Student: What surface does this antibody Fv cover on its target, the ElaA protein from Reichenbachiella? Here are the starting sequences.

Target: MEIQIKKFHQLSPDQLYQILKLRVDVFVVEQNCPYPELDNSDQSAEHFFVEKDGVPKAYLRLNVSNENKAKISRVVTASDFRGKSASRKLIEKALEISKNQEEIKSVVLQAQDYLTDFYASFGFEKTSDVYLEDGIPHVDMGKQMNRE

Starting design: VH: EVQLQESGPSLVKPSQTLSLTCSVTGDPTTIDFLSWIRKFPGNKLEYMGYIIDDGFTAYHPSLKSRISITRDTSKNQHYLQLSSVTTEDTATYYCANYLGEYWGEGTLVTVSA VL: DIVLTQSPATLSVTPGDSVSLSCRASQSVGNRLHWYQQKSHESPRLLIKYASIRASGIPSRFSGSGSGTDFTLSINSVETEDFGMYFCQQSYGRPRTFGGGTKLEIK

Tutor: It covers a helical patch from D113 to F118, flanked by loop residues R82, K126 and V130 and strand residues L132 and P137. Target residues have no prefix, while H: and L: mark the antibody's heavy and light chains, each numbered sequentially. Every structure and binding effect here is computed, not measured.

Student: L:R96, in CDR-L3, has no steady contact with the target. What does L:R96K do?

Tutor: Predicted binding is essentially unchanged, so the starting sequence remains the working design. The lysine keeps the positive charge and only grazes D117, apparently too lightly to matter.

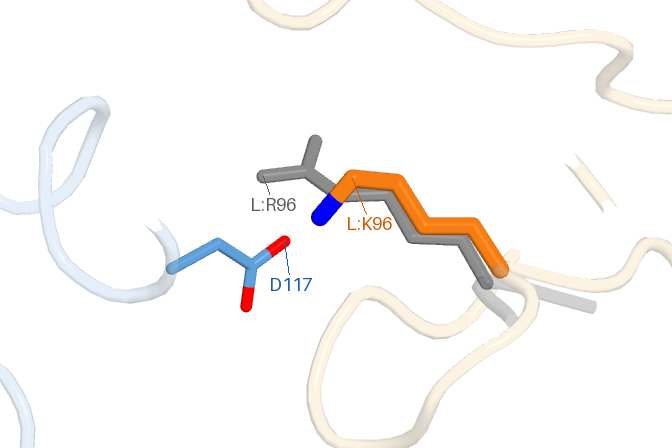
L:R96K near D117, with the old side chain in gray, the new one in orange and target residues in blue. The close-ups each come from a single predicted structure, whose polar contacts are dashed; some don't hold up in repeat predictions, and the text doesn't count them.

Student: What about H:Y50L+H:F56Y+H:Y98F? In CDR-H2, H:Y50 hydrogen-bonds to D117 and H:F56 rests against D117 and F118. In CDR-H3, H:Y98 hydrogen-bonds to D113 and lies against Y114.

Tutor: The predicted effect is strongly negative, and no reliable binding pose emerges. Losing two hydroxyls that bond to target aspartates is a plausible cause, though the three mutations cannot be separated.

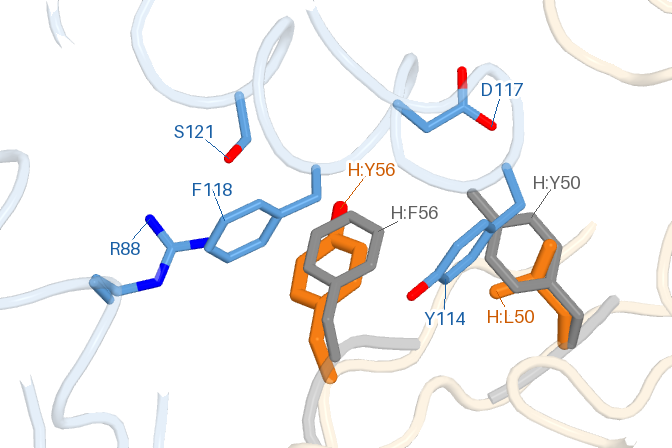
H:F56Y and H:Y50L, overlaid on the working design's pose near Y114, D117 and F118.

Student: And H:D54T+H:F56N+L:Y50W? H:D54 brushes G83, S87 and F118, and H:F56 covers D117 and F118. L:Y50, in CDR-L2, hydrogen-bonds to D113 and contacts V130 and P137.

Tutor: This mutant is predicted to impair binding. The tryptophan keeps the packing but loses the hydrogen bond, while the threonine and asparagine hardly reach the target. H:D53 also loses its salt bridge with R82. Any of these changes could contribute.

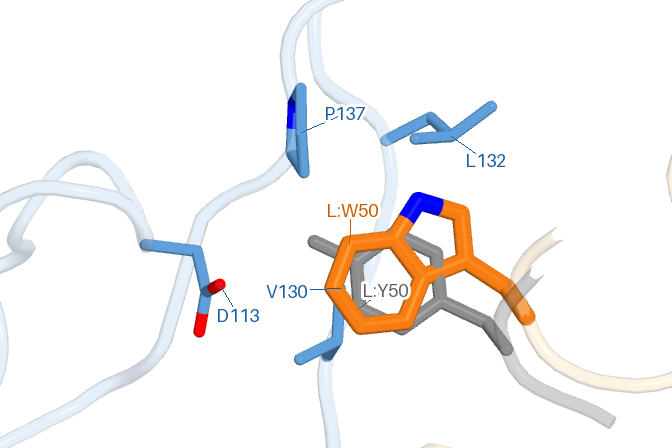
L:Y50W beside D113, V130, L132 and P137.

Student: H:I52, in CDR-H2, sits against Y114 and F118. How does H:I52F fare?

Tutor: It brings a large predicted loss, with no dependable pose. An aromatic ring might seem suited to aromatic neighbours, but this spot probably lacks room for something so bulky and rigid.

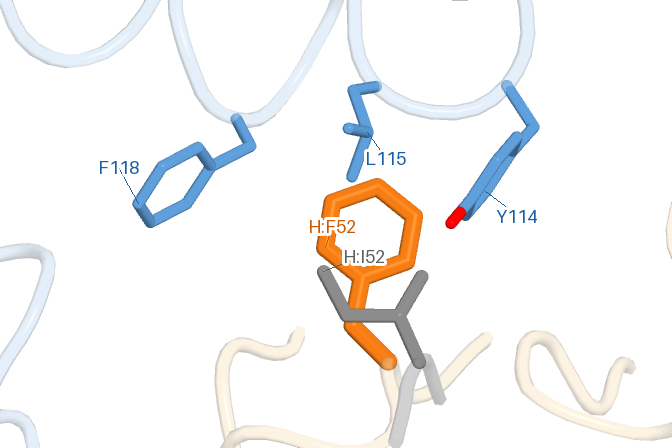
H:I52F among Y114, L115 and F118.

Student: Consider H:Y98F+L:G30I+L:Y50R. Both tyrosines hydrogen-bond to D113, and L:G30, in CDR-L1, skims D129.

Tutor: Predicted binding is far weaker, and the pose is uncertain. Both hydroxyls serving D113 are gone, and arginine's positive charge does not rescue the combination. Bulk replacing the glycine might also hurt.

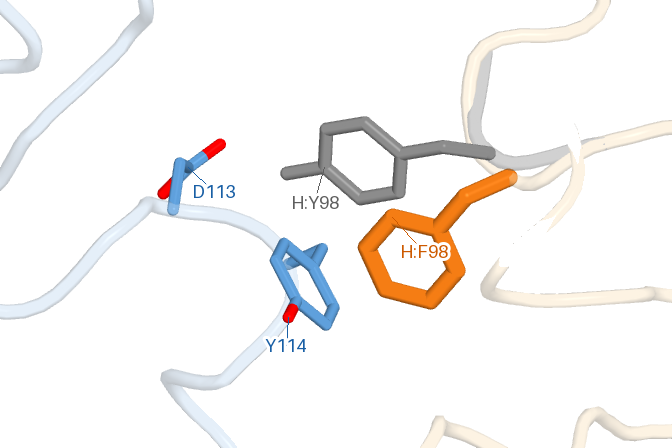
H:Y98F, overlaid on the working design's pose beside D113 and Y114.

Student: L:I53, in CDR-L2, leans on L132. What happens with L:I53L?

Tutor: The predicted effect is neutral, and the working design stays. Leucine meets L132 too, suggesting that either hydrophobic shape serves.

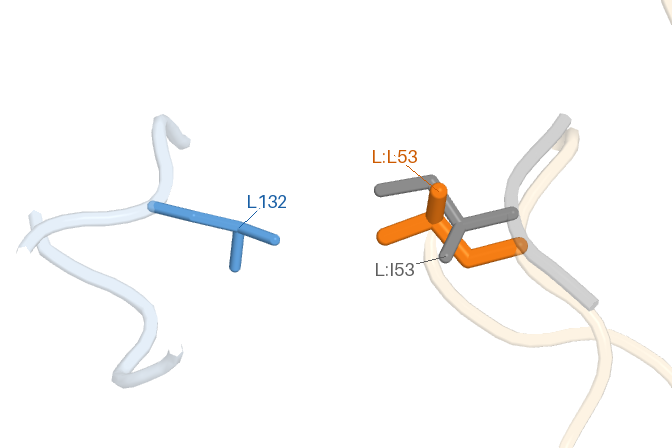
L:I53L next to L132.

Student: What of H:D32N+H:D53E+H:F56I? H:D32, in CDR-H1, hydrogen-bonds to Y114. H:D53 forms a salt bridge with R82 while lying near the like-charged E30, and H:F56 covers D117 and F118.

Tutor: These are predicted to diminish binding. The asparagine touches Y114 without the hydrogen bond, the glutamate scarcely meets R82, and the isoleucine makes only glancing contacts. Keeping the charge does not preserve the salt bridge here, and that loss or the looser packing may be responsible.

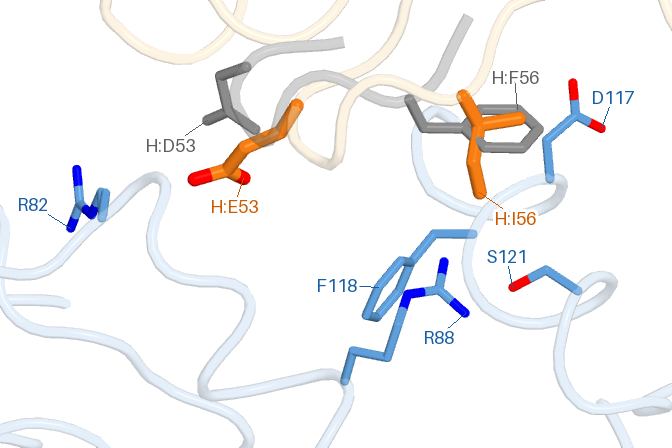
H:F56I and H:D53E near R82, D117 and F118, with the earlier binder overlaid on the mutant's pose.

Student: How about H:F56Y+L:R32W+L:Y50R? L:R32, in CDR-L1, pairs with D113 and touches V130 and the like-charged K126. L:Y50 also bonds to D113, and H:F56 lies on D117 and F118.

Tutor: The predicted effect is severely negative, with no trustworthy pose. Two partners of D113 are replaced at once, and the tryptophan may crowd the site, but no single mutation can be blamed.

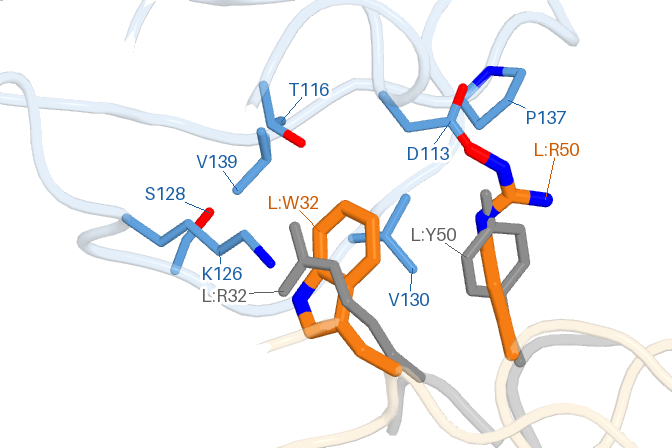
L:R32W and L:Y50R near D113, K126, V130 and P137.

Student: H:F33, in CDR-H1, presses against Y114. What does H:F33L do?

Tutor: It is predicted to improve binding, and this mutant becomes the working design. Leucine still meets Y114, and H:I52 now reaches L115, although the hydrogen bonds from H:D32 to Y114 and from H:Y98 to the D113 backbone disappear. The smaller side chain may let the surfaces settle together, but the contacts do not clearly explain the gain.

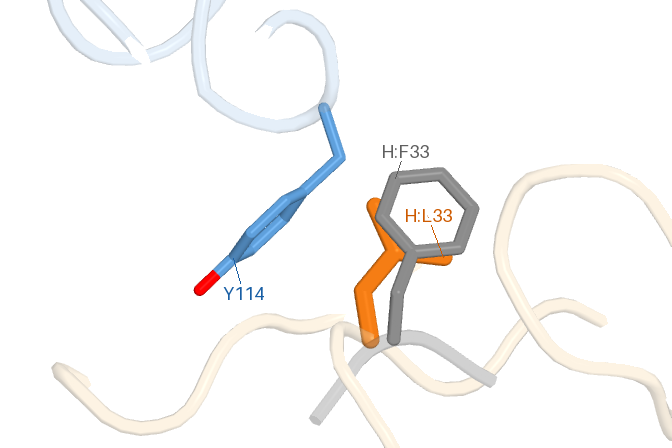
H:F33L against Y114.

Student: On that background, what about H:T29Q+H:Y98R+L:Y50I? H:T29, in CDR-H1, grazes E30, and both tyrosines still hydrogen-bond to D113.

Tutor: Predicted binding is weaker. The arginine bonds to Q112 instead of D113, the isoleucine keeps only V130 and P137, and the glutamine adds little contact. D113 thus loses both tyrosine partners, which likely matters.

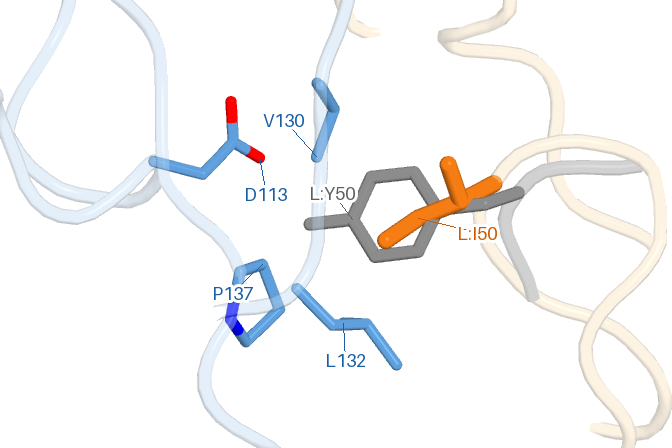
L:Y50I near D113, V130, L132 and P137.

Student: H:D32 now touches Y114 without a hydrogen bond. What is the effect of H:D32P?

Tutor: Predicted binding holds level, so the working design stands. Proline also rests on Y114, which suggests that this contact needs no negative charge.

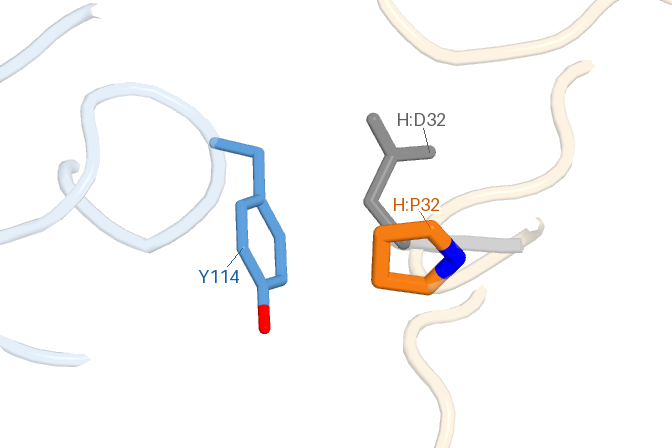
H:D32P beside Y114.

Student: Take H:F56I+L:R32Q+L:Y50L. H:F56 now spans D117, F118 and S121, while L:R32 and L:Y50 both bond to D113 and touch V130.

Tutor: The result is a large predicted loss. The isoleucine retains only F118, the glutamine bonds to K126, and the leucine lies on V130 and L132. Neither light-chain replacement holds D113, and L:Y92 loses its grip on K126. Thinner packing and lost polar contacts probably add up.

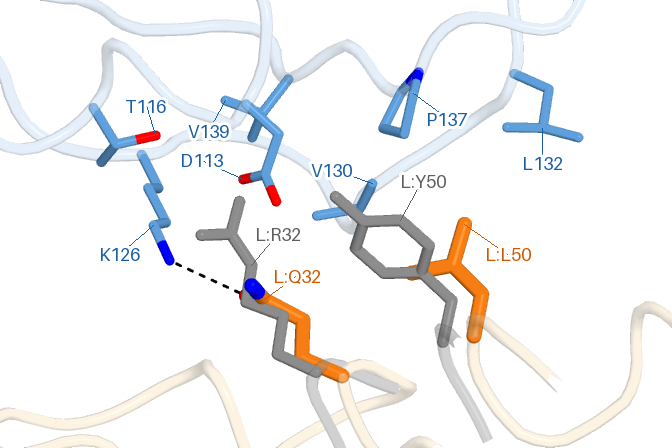
L:R32Q and L:Y50L near D113, K126, V130 and L132.

Student: And H:Y50R+H:D54P+H:Y98K? The tyrosines bond to D117 and D113, respectively. In this pose, H:D54 hydrogen-bonds to the backbone of S85, A86 and S87.

Tutor: They are predicted to impair binding sharply, leaving no credible pose. Flexible positive side chains may be poor substitutes for rings that both pack and hydrogen-bond, even beside aspartates. Proline also lacks a backbone NH and could distort CDR-H2.

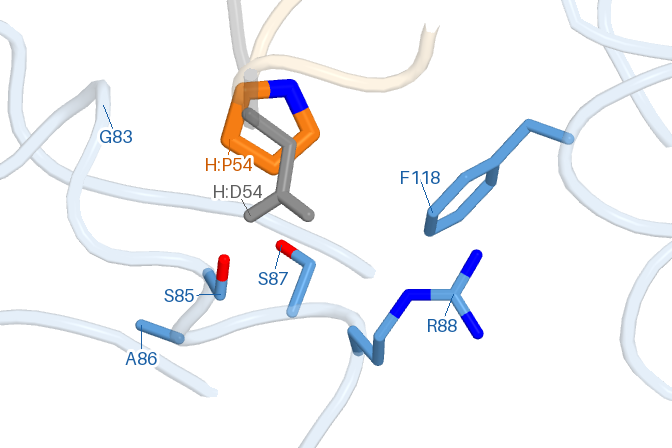
H:D54P, overlaid on the working design's pose near S85, A86 and S87.

Student: What does H:F56M do alone, given the ring's contacts with D117, F118 and S121?

Tutor: Its predicted effect is negative. Methionine keeps D117 and F118 but misses S121. A broad, flat ring seems to cover this helix face better than a flexible chain, consistent with the losses in mutants carrying isoleucine or asparagine here.

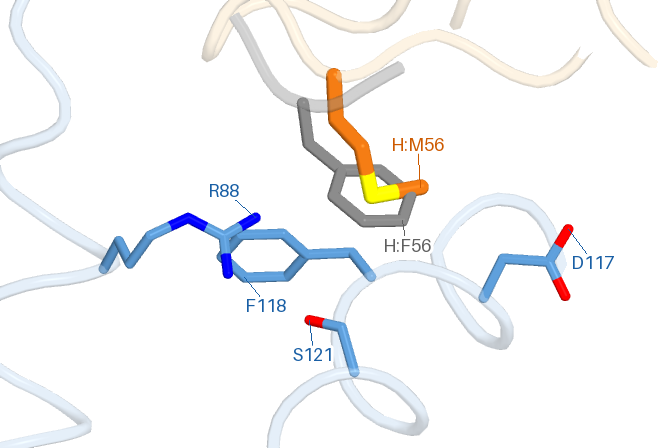
H:F56M near D117, F118 and S121.

Student: What about L:R32S+L:S91T+L:R96K? L:R32 pairs with D113 but sits near K126. In CDR-L3, L:S91 brushes D113 and L:R96 has no lasting contact.

Tutor: Together they are predicted to boost binding, and all three join H:F33L in the working design. The lysine forms a salt bridge with D117, the serine skims V130, and the threonine lightly touches D113 and K126. L:N31 also gains packing on V130. The new bridge and relief of repulsion near K126 may outweigh the lost bridge to D113. However, L:R96K alone was neutral on the starting design, so the credit belongs to the combination.

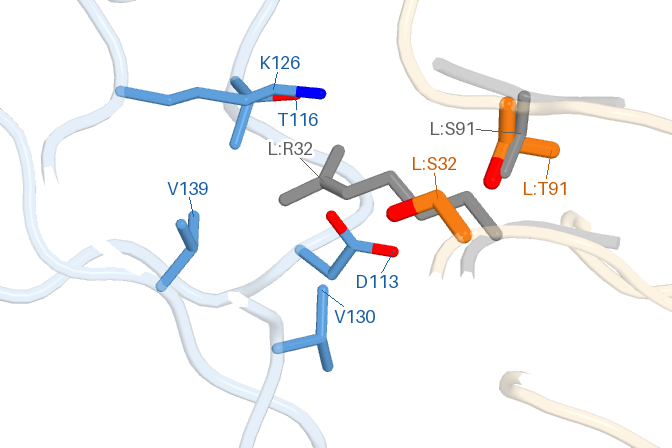
L:R32S and L:S91T near D113, K126 and V130.

Student: H:D32 still rests on Y114. How does H:D32S compare?

Tutor: There is no appreciable predicted change, and it is not carried forward. Serine keeps the contact, as proline did. Both mutants lose the contact between H:I52 and L115, so that contact appears dispensable.

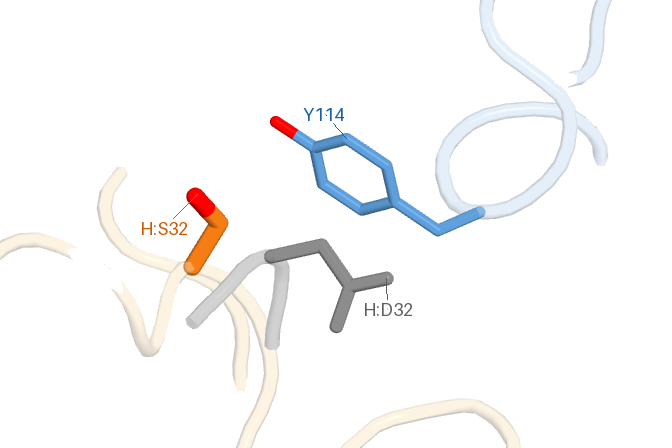
H:D32S next to Y114.

Student: H:D54 now only brushes G83, K84, S87 and F118. What does H:D54N do?

Tutor: Predicted binding stays about the same, as does the working design. Asparagine grazes G83 and F118, so the charge at this loosely engaged position seems to contribute little.

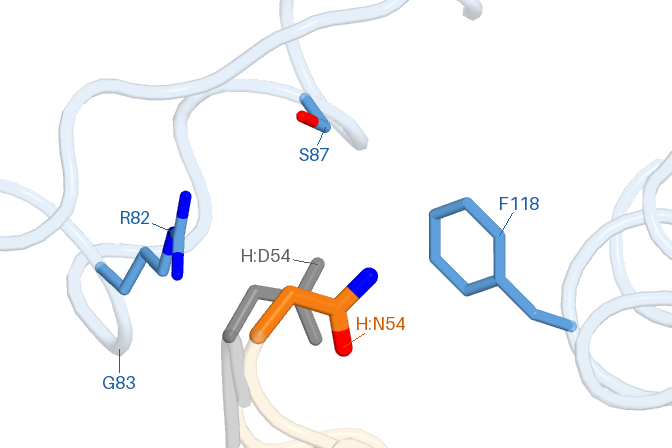
H:D54N near G83, S87 and F118.

Student: Which design is best overall?

Tutor: The one carrying H:F33L+L:R32S+L:S91T+L:R96K. Its predicted binding is far stronger than that of the starting design, and its interface is modelled with confidence.

Final design: VH: EVQLQESGPSLVKPSQTLSLTCSVTGDPTTIDLLSWIRKFPGNKLEYMGYIIDDGFTAYHPSLKSRISITRDTSKNQHYLQLSSVTTEDTATYYCANYLGEYWGEGTLVTVSA VL: DIVLTQSPATLSVTPGDSVSLSCRASQSVGNSLHWYQQKSHESPRLLIKYASIRASGIPSRFSGSGSGTDFTLSINSVETEDFGMYFCQQTYGRPKTFGGGTKLEIK

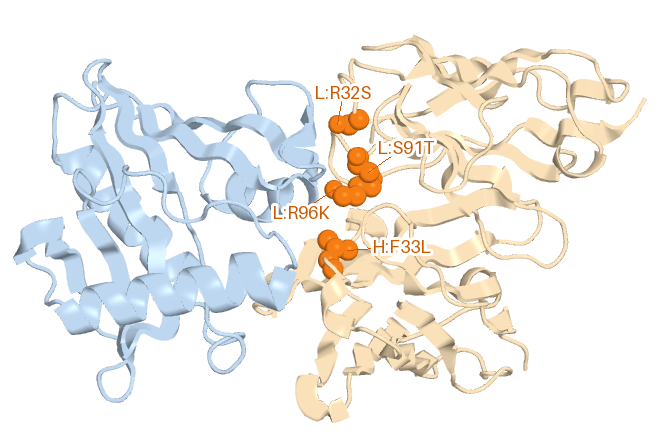
The whole final complex, with the target in pale blue, the binder in pale orange and side chains that differ from the start as orange spheres.

Student: So what does this target want from a binder?

Tutor: The predictions favor tyrosines around its two helical aspartates: H:Y98 and L:Y50 at D113, and H:Y50 at D117. Every mutant replacing one had weaker predicted binding, though each carried other mutations too. In the final model, D117 also takes salt bridges from L:K96 and L:R94, and R82 takes one from H:D53.

Around Y114, L115 and F118, the predictions favor medium-sized aliphatic side chains, H:L33 and H:I52, with a phenylalanine at H:56 reaching across to S121. Along the flank, L:Y92 holds K126, L:N31 bonds to the V130 backbone, and isoleucine or leucine at L:53 covers L132. A small, neutral residue at L:32 is favored in company with L:T91 and L:K96, while H:32 and H:54 tolerate some variation.

The changes to avoid are phenylalanine at H:52, giving up the ring at H:56, and trading the tyrosines for purely hydrophobic or positively charged side chains.